The target is small ribosomal subunit protein uS8 from Phocaeicola vulgatus: MTDPIADYLTRLRNAISAKHRVVEVPASNLKKEITKILFDKGYILNYKFVEDGPQGTIKVALKYDSVNKVNAIKKLIRVSTPGLRKYTGYKDMPRVINGLGIAIISTSKGVMTNKEAAELKIGGEVLCYVY

The starting design is a 74-residue minibinder: PPYWAEMEDARQRMMAIIEEQGVEDEAELVAQHRAIVDEFLEENPGADIDALLRYMFAHGSDDLSDVIFAYLAQ

Backbone model:
């Protein structure tokens, strides 16, 4: 069973553990959308989508605090998987670390945070938690 | 934002180097970028390197972004 999103999150976790500054992964539309949210919410320093082959590459610049060298990402948790899909309605949106983290939701209107999906009153597939 | 004028100065200096030299010698551009970053941090001890790099990403060109990624990959 292939899970490209789980693979992406694992590569990010491994790079953070190794204190790497840049992570490169094969691109996909869903990975690109997750990456944009990570940037918009302050979890990564920046990203670039590189068209260097049929699928392309995502480059991620990781964000470490200058004093303690602690990464802005504390946890990356895969939620919905091909083997067991997880969905939520807008009334049942998860609260990640009492609102201090986020859930990334794939909805009919695009990939967005749990807060955005709740505001639009739409549900979707819970891809991952980030905090 | 803190250090805005200093960050803008650093960005302009790197952009001027790229405009003058082009992007042919990436290793040289990375060395020059490192020198500018080091000088910025020495002159501004309260400043955060990630803030400078974020500023350069936001206000620089695609060429500057490529240099920053190459700098970070070392």
């Amino acid at each position: 069973m292939t899970d490209p999103i789980a693979d992406y999150l694992t590569r990010l976790r491994n790079a953070i553990s190794a204190k790497h500054r840049v992570v490169e992964v094969p691109a996909s539309n869903l990975k690109k959308e997750i990456t944009k949210i990570l940037f918009d919410k302050g979890y990564i320093l920046n990203y670039k989508f590189v068209e260097d082959g049929p699928q392309g590459t995502i480059k991620v610049a990781l964000k470490y605090d200058s004093v303690n060298k602690v990464n802005a990402i504390k946890k990356l948790i895969r939620v919905s998987t091909p083997g067991l899909r997880k969905y939520t309605g807008y009334k049942d949106m998860p609260r990640v670390i009492n609102g201090l983290g986020i859930a990334i939701i794939s909805t009919s209107k695009g990939v967005m945070t749990n807060k955005e999906a709740a505001e639009l009153k739409i549900g979707g597939e819970v891809l991952c938690y980030v905090y | 934002p803190p250090y805005w004028a200093e960050m803008e100065d650093a960005r302009q200096r790197m952009m001027a180097i790229i405009e003058e030299q082009g992007v042919e010698d990436e290793a040289e551009l990375v060395a020059q970028h490192r020198a500018i970053v080091d000088e910025f941090l020495e002159e501004n001890p309260g400043a955060d390197i990630d803030a400078l790099l974020r500023y350069m990403f936001a206000h620089g060109s695609d060429d500057l972004s490529d240099v920053i990624f190459a700098y970070l990959a070392q």

The site spans the target's strands, including V22, L45 to K48 and K59 to A61, and loops carrying R21 and K63 to S66. The binder lays its third and fourth helices across this mix of hydrophobic and basic side chains. All structures and outcomes here are computed predictions, plausible but untested by experiment. Each variant is built on and compared with the template, the best design so far.

## Variant 1: R54Q

Binder R54, on helix 3, rests against target L45, close to target K63. Predicted binding improves under R54Q. Glutamine keeps the L45 contact and probably helps by removing the repulsion between two positive charges. The mutation joins the template.

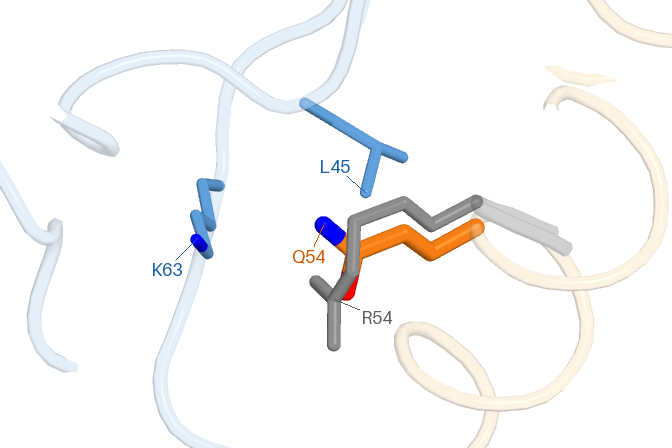
R54Q beside target L45 and K63, with the old side chain gray, the new one orange and target residues blue. Here and below, any dashes link polar atoms that lie close in one sampled model; the text counts only contacts that most of the models share.

## Variant 2: F57K

One turn along, binder F57 lies against target L45 and N46. F57K is predicted to weaken binding greatly. No reliable bound arrangement emerges, suggesting that a flexible, charged chain cannot replace the ring's packing.

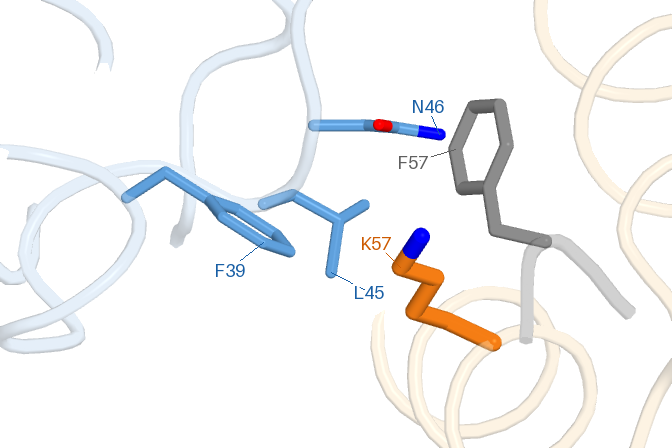
F57K with target F39, L45 and N46.

## Variant 3: D66G

On helix 4, binder D66 forms a salt bridge with target K48. The D66G variant binds worse in the model. Glycine only grazes K48, so the lost charge pair is the likely cause, although glycine may also loosen the helix.

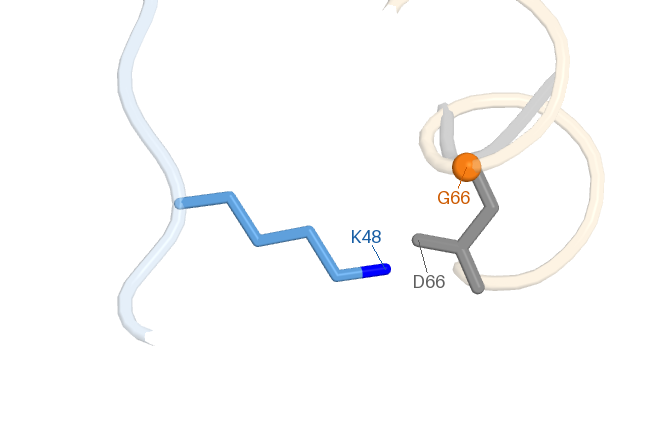
D66G with target K48.

## Variant 4: I49E

Binder I49, early in helix 3, has no consistent contact with the target. The I49E change greatly increases predicted affinity. Glutamate forms a salt bridge with target R21, which plausibly turns an idle position into an anchor. E49 is carried forward.

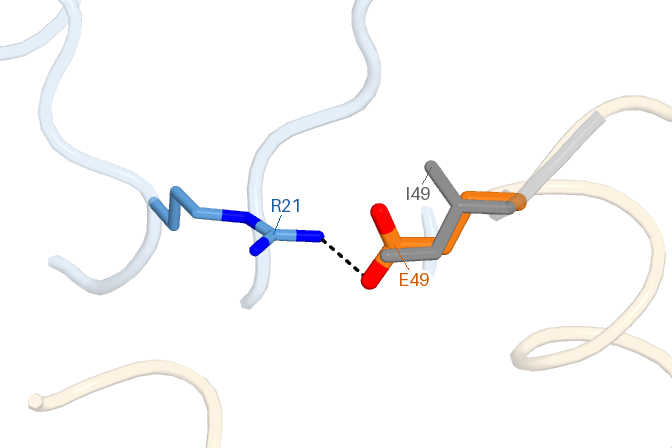
I49E with target R21.

## Variant 5: E28S

Binder E28 sits on helix 2, away from the interface. Modelled binding is essentially preserved under E28S. Serine does not engage the target either. Elsewhere, binder Y3 meets target S66 and binder D62 pairs with target K48, without evident benefit. The template keeps E28.

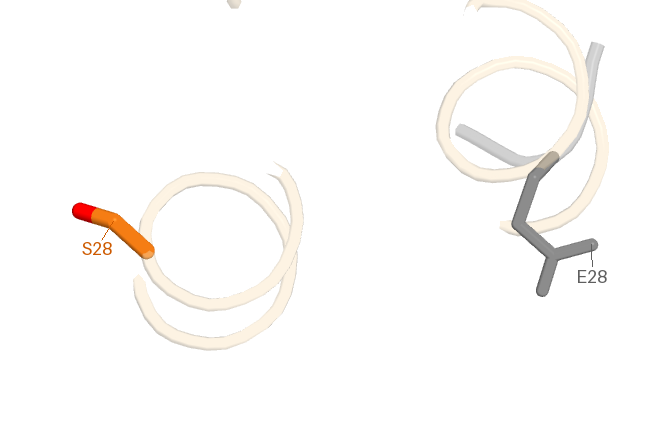
E28S, with the old binder laid onto the new pose and no target residue close enough to draw.

## Variant 6: D50N

In the current template, binder D50 on helix 3 touches target L45 and hydrogen-bonds to the backbone of target Y64. D50N is predicted to strengthen binding. Asparagine makes the same contacts, so they do not explain the gain; perhaps a neutral amide is easier to bury than a carboxylate. N50 enters the template.

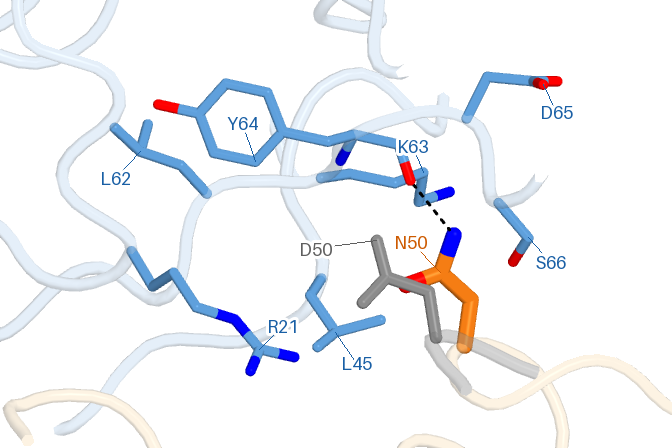
D50N with target R21, L45 and L62 to S66.

## Variant 7: F69H

Binder F69 reaches from helix 4 onto the target's strands, among V22, Y47, K48, K59, V60 and A61. The F69H variant is expected to bind far worse. Histidine retains Y47, K48 and K59 but loses V22, V60 and A61. The smaller, more polar ring apparently cannot cover the hydrophobic part of this patch.

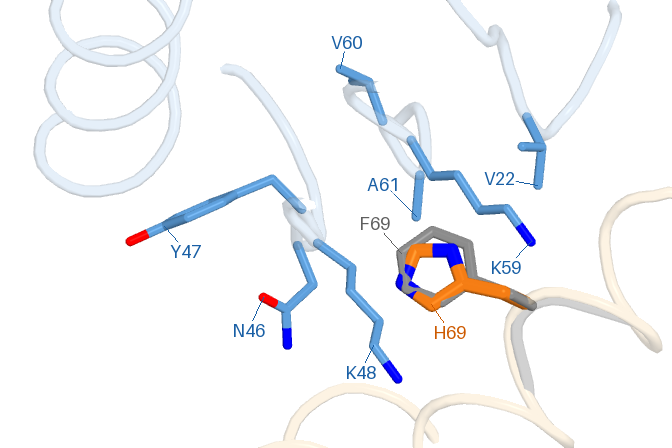
F69H with target V22, N46 to K48 and K59 to A61.

## Variant 8: L53W

Binder L53, on helix 3, leans on target L45. The L53W change decreases computed affinity. Tryptophan still reaches L45, but binder N50 loses its packing there, and binder L72 loses a contact with target V22. The bulky indole may be wedging the surfaces apart.

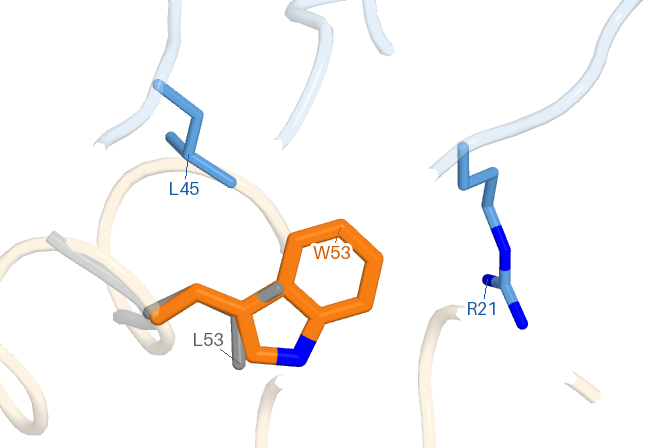
L53W with target R21 and L45.

## Variant 9: F69E

This mutation puts an acid where binder F69 meets the target's strands, beside K48 and K59. Predicted binding is severely impaired under F69E, and the model cannot place the binder with confidence. The nearby lysines apparently do not compensate for trading a ring for a charge against target V22 and A61.

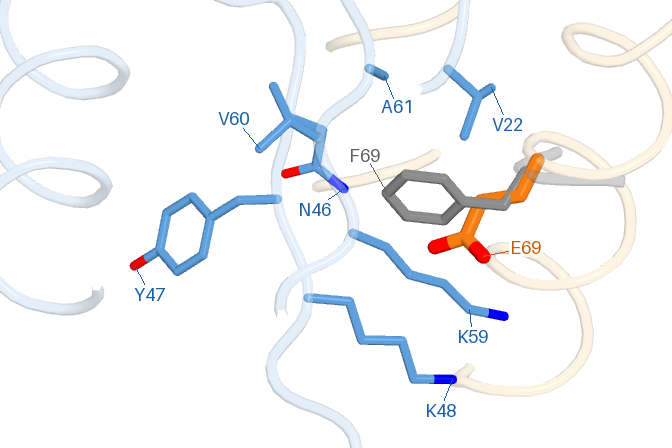
F69E with target V22, N46 to K48 and K59 to A61.

## Variant 10: Y71H

Binder Y71, on helix 4, just brushes target R21. Y71H is predicted to leave binding about the same. Histidine makes no lasting contact, and binder L72 slips off target V22, so neither contact seems decisive. The template keeps Y71.

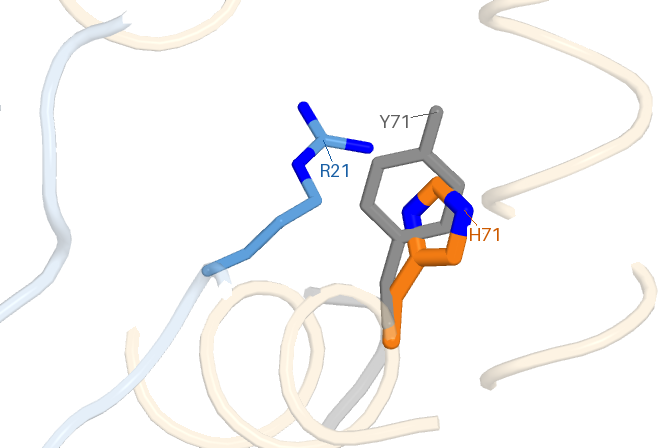
Y71H with target R21.

## Variant 11: E49K

This mutation reverses the charge of binder E49, the salt-bridge partner of target R21. The E49K variant binds worse in the model. Lysine sets a positive charge beside R21, and although binder Y71 and L72 gain backbone hydrogen bonds to that arginine, exchanging attraction for repulsion probably outweighs them.

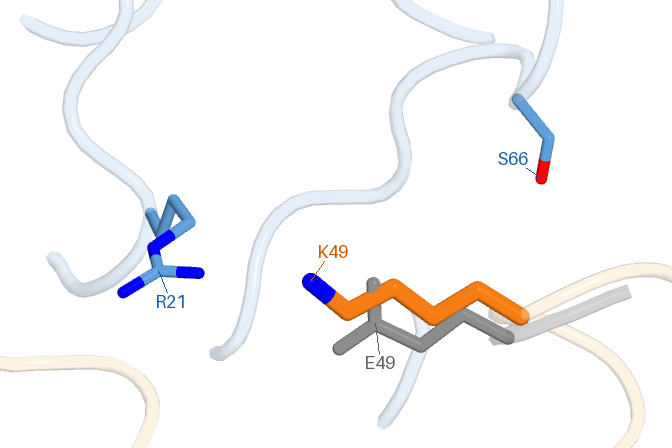
E49K with target R21 and S66.

## Variant 12: Q54E

Binder Q54 sits against target L45. The Q54E change does not appreciably alter predicted affinity. Glutamate keeps that contact and adds a salt bridge to target K63, whose benefit may be cancelled by the cost of stripping water from the charges. Q54 stays.

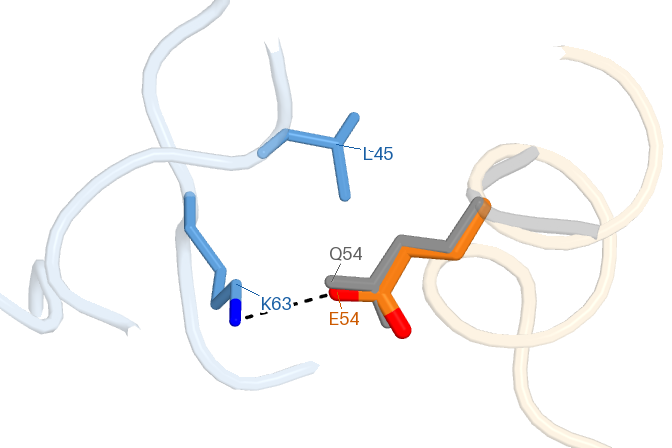
Q54E with target L45 and K63.

## Variant 13: F57A

In this template, the ring of binder F57 rests on target N46. Computed binding is sharply impaired under F57A. Alanine touches target F39 and N46, while binder L72 loses target V22. A methyl group buries much less surface than a ring, so, as with lysine, the loss of aromatic packing is the likely problem.

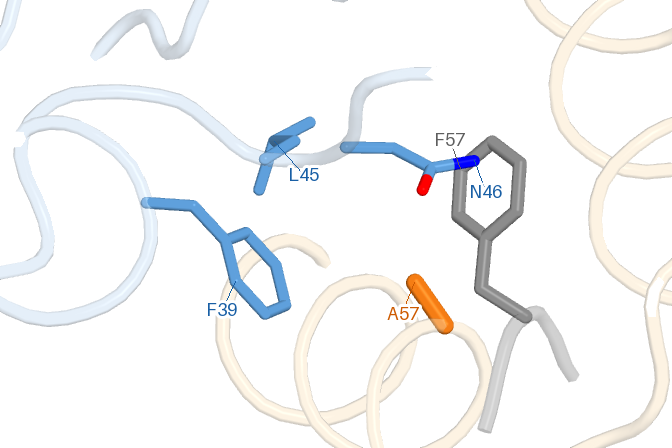
F57A with target F39, L45 and N46.

## Variant 14: L72F

Near the end of helix 4, binder L72 contacts target R21 and V22. L72F is predicted to weaken binding greatly. Phenylalanine keeps those neighbors and also reaches target L45 and A61, so the contacts alone do not explain the loss. The larger, stiffer side chain might disturb how the helix seats.

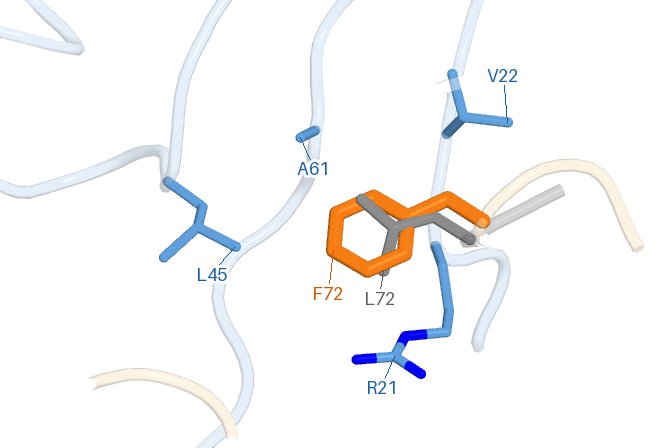
L72F with target R21, V22, L45 and A61.

## Variant 15: F69R

Here arginine replaces binder F69 on the patch around target V22, K48 and K59. The F69R variant is expected to bind far worse, and it yields no convincing complex. Size alone seems insufficient: a positive charge probably suits neither the hydrophobic surface nor the flanking lysines.

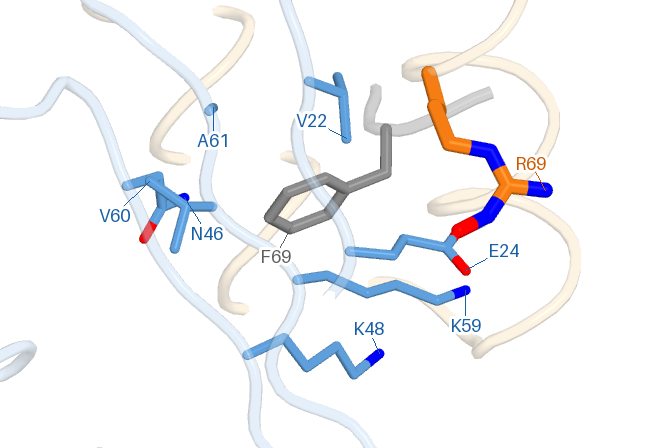
F69R with target V22, E24, N46, K48 and K59 to A61.

## Variant 16: Y55F

Binder Y55 lies on helix 3 but makes no persistent target contact. The Y55F change leaves modelled affinity about where it was. Phenylalanine also stays clear of the target, so the hydroxyl appears unimportant for binding. The template keeps Y55.

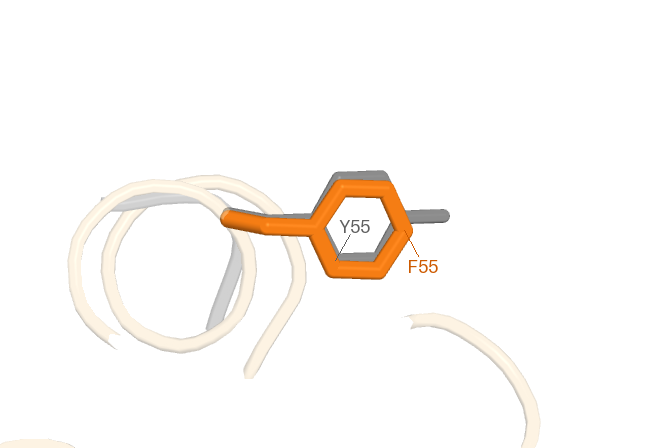
Y55F, with no target residue close enough to draw.

## Variant 17: F69D

This mutation swaps binder F69, spread across the target's strands, for a short acid. Predicted binding is severely impaired under F69D, with no dependable placement of the binder. Aspartate presumably both leaves the patch uncovered and brings a charge that is costly to bury.

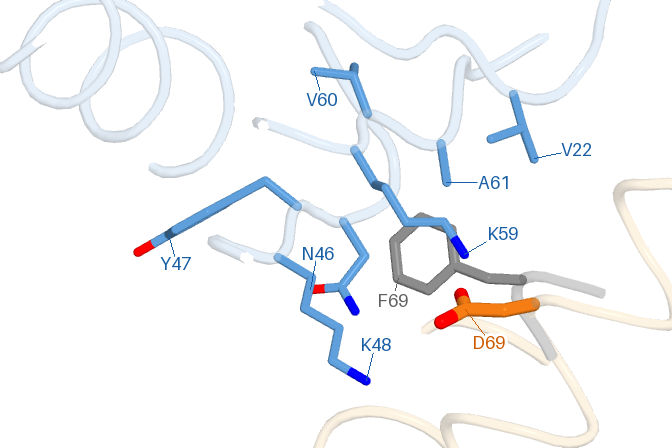
F69D with target V22, N46 to K48 and K59 to A61.

## Variant 18: Q54L

Leucine replaces binder Q54 at its contact with target L45. Q54L is predicted to weaken binding greatly. The model settles on no trustworthy complex, so there are no contacts to explain the result. Since glutamine and glutamate fare alike, this position may need a polar tip despite its hydrophobic neighbor.

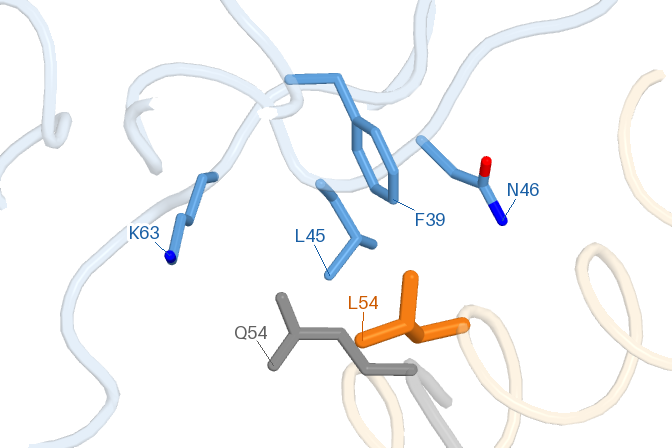
Q54L with target F39, L45, N46 and K63.

## The resulting design

The best design carries I49E, D50N and R54Q, and is predicted to bind far better than the start, with a confidently modelled interface: PPYWAEMEDARQRMMAIIEEQGVEDEAELVAQHRAIVDEFLEENPGADENALLQYMFAHGSDDLSDVIFAYLAQ

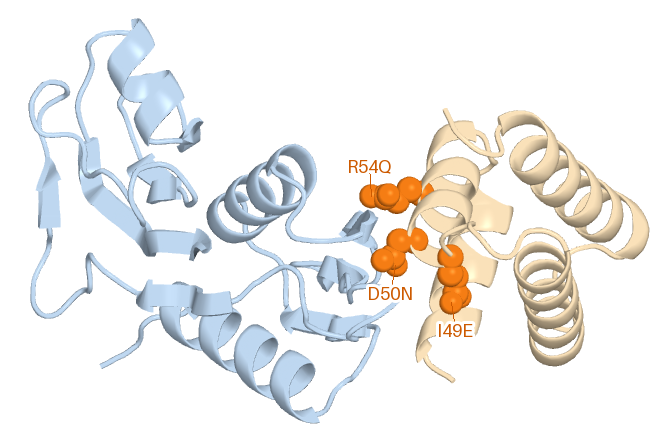
The final complex, with the target pale blue, the binder pale orange and side chains that differ from the start as orange spheres.

## What this target wants

The predictions favor phenylalanine at binder positions 69, over the target's strands, and 57, against target N46; every replacement tried at either is very costly. They also favor leucine over the larger aromatics tried at binder positions 53 and 72.

Around that core, the model prefers acids at binder positions 49 and 66, paired with target R21 and K48. Beside target L45 it favors polar side chains: asparagine at binder position 50, hydrogen-bonded to the target's Y64 backbone, and glutamine or glutamate at 54. Binder positions 28, 55 and 71 tolerate the mutations tried. The predictions argue against positive charge at binder positions 49 and 54, leucine at 54, glycine at 66, and either charge at 69.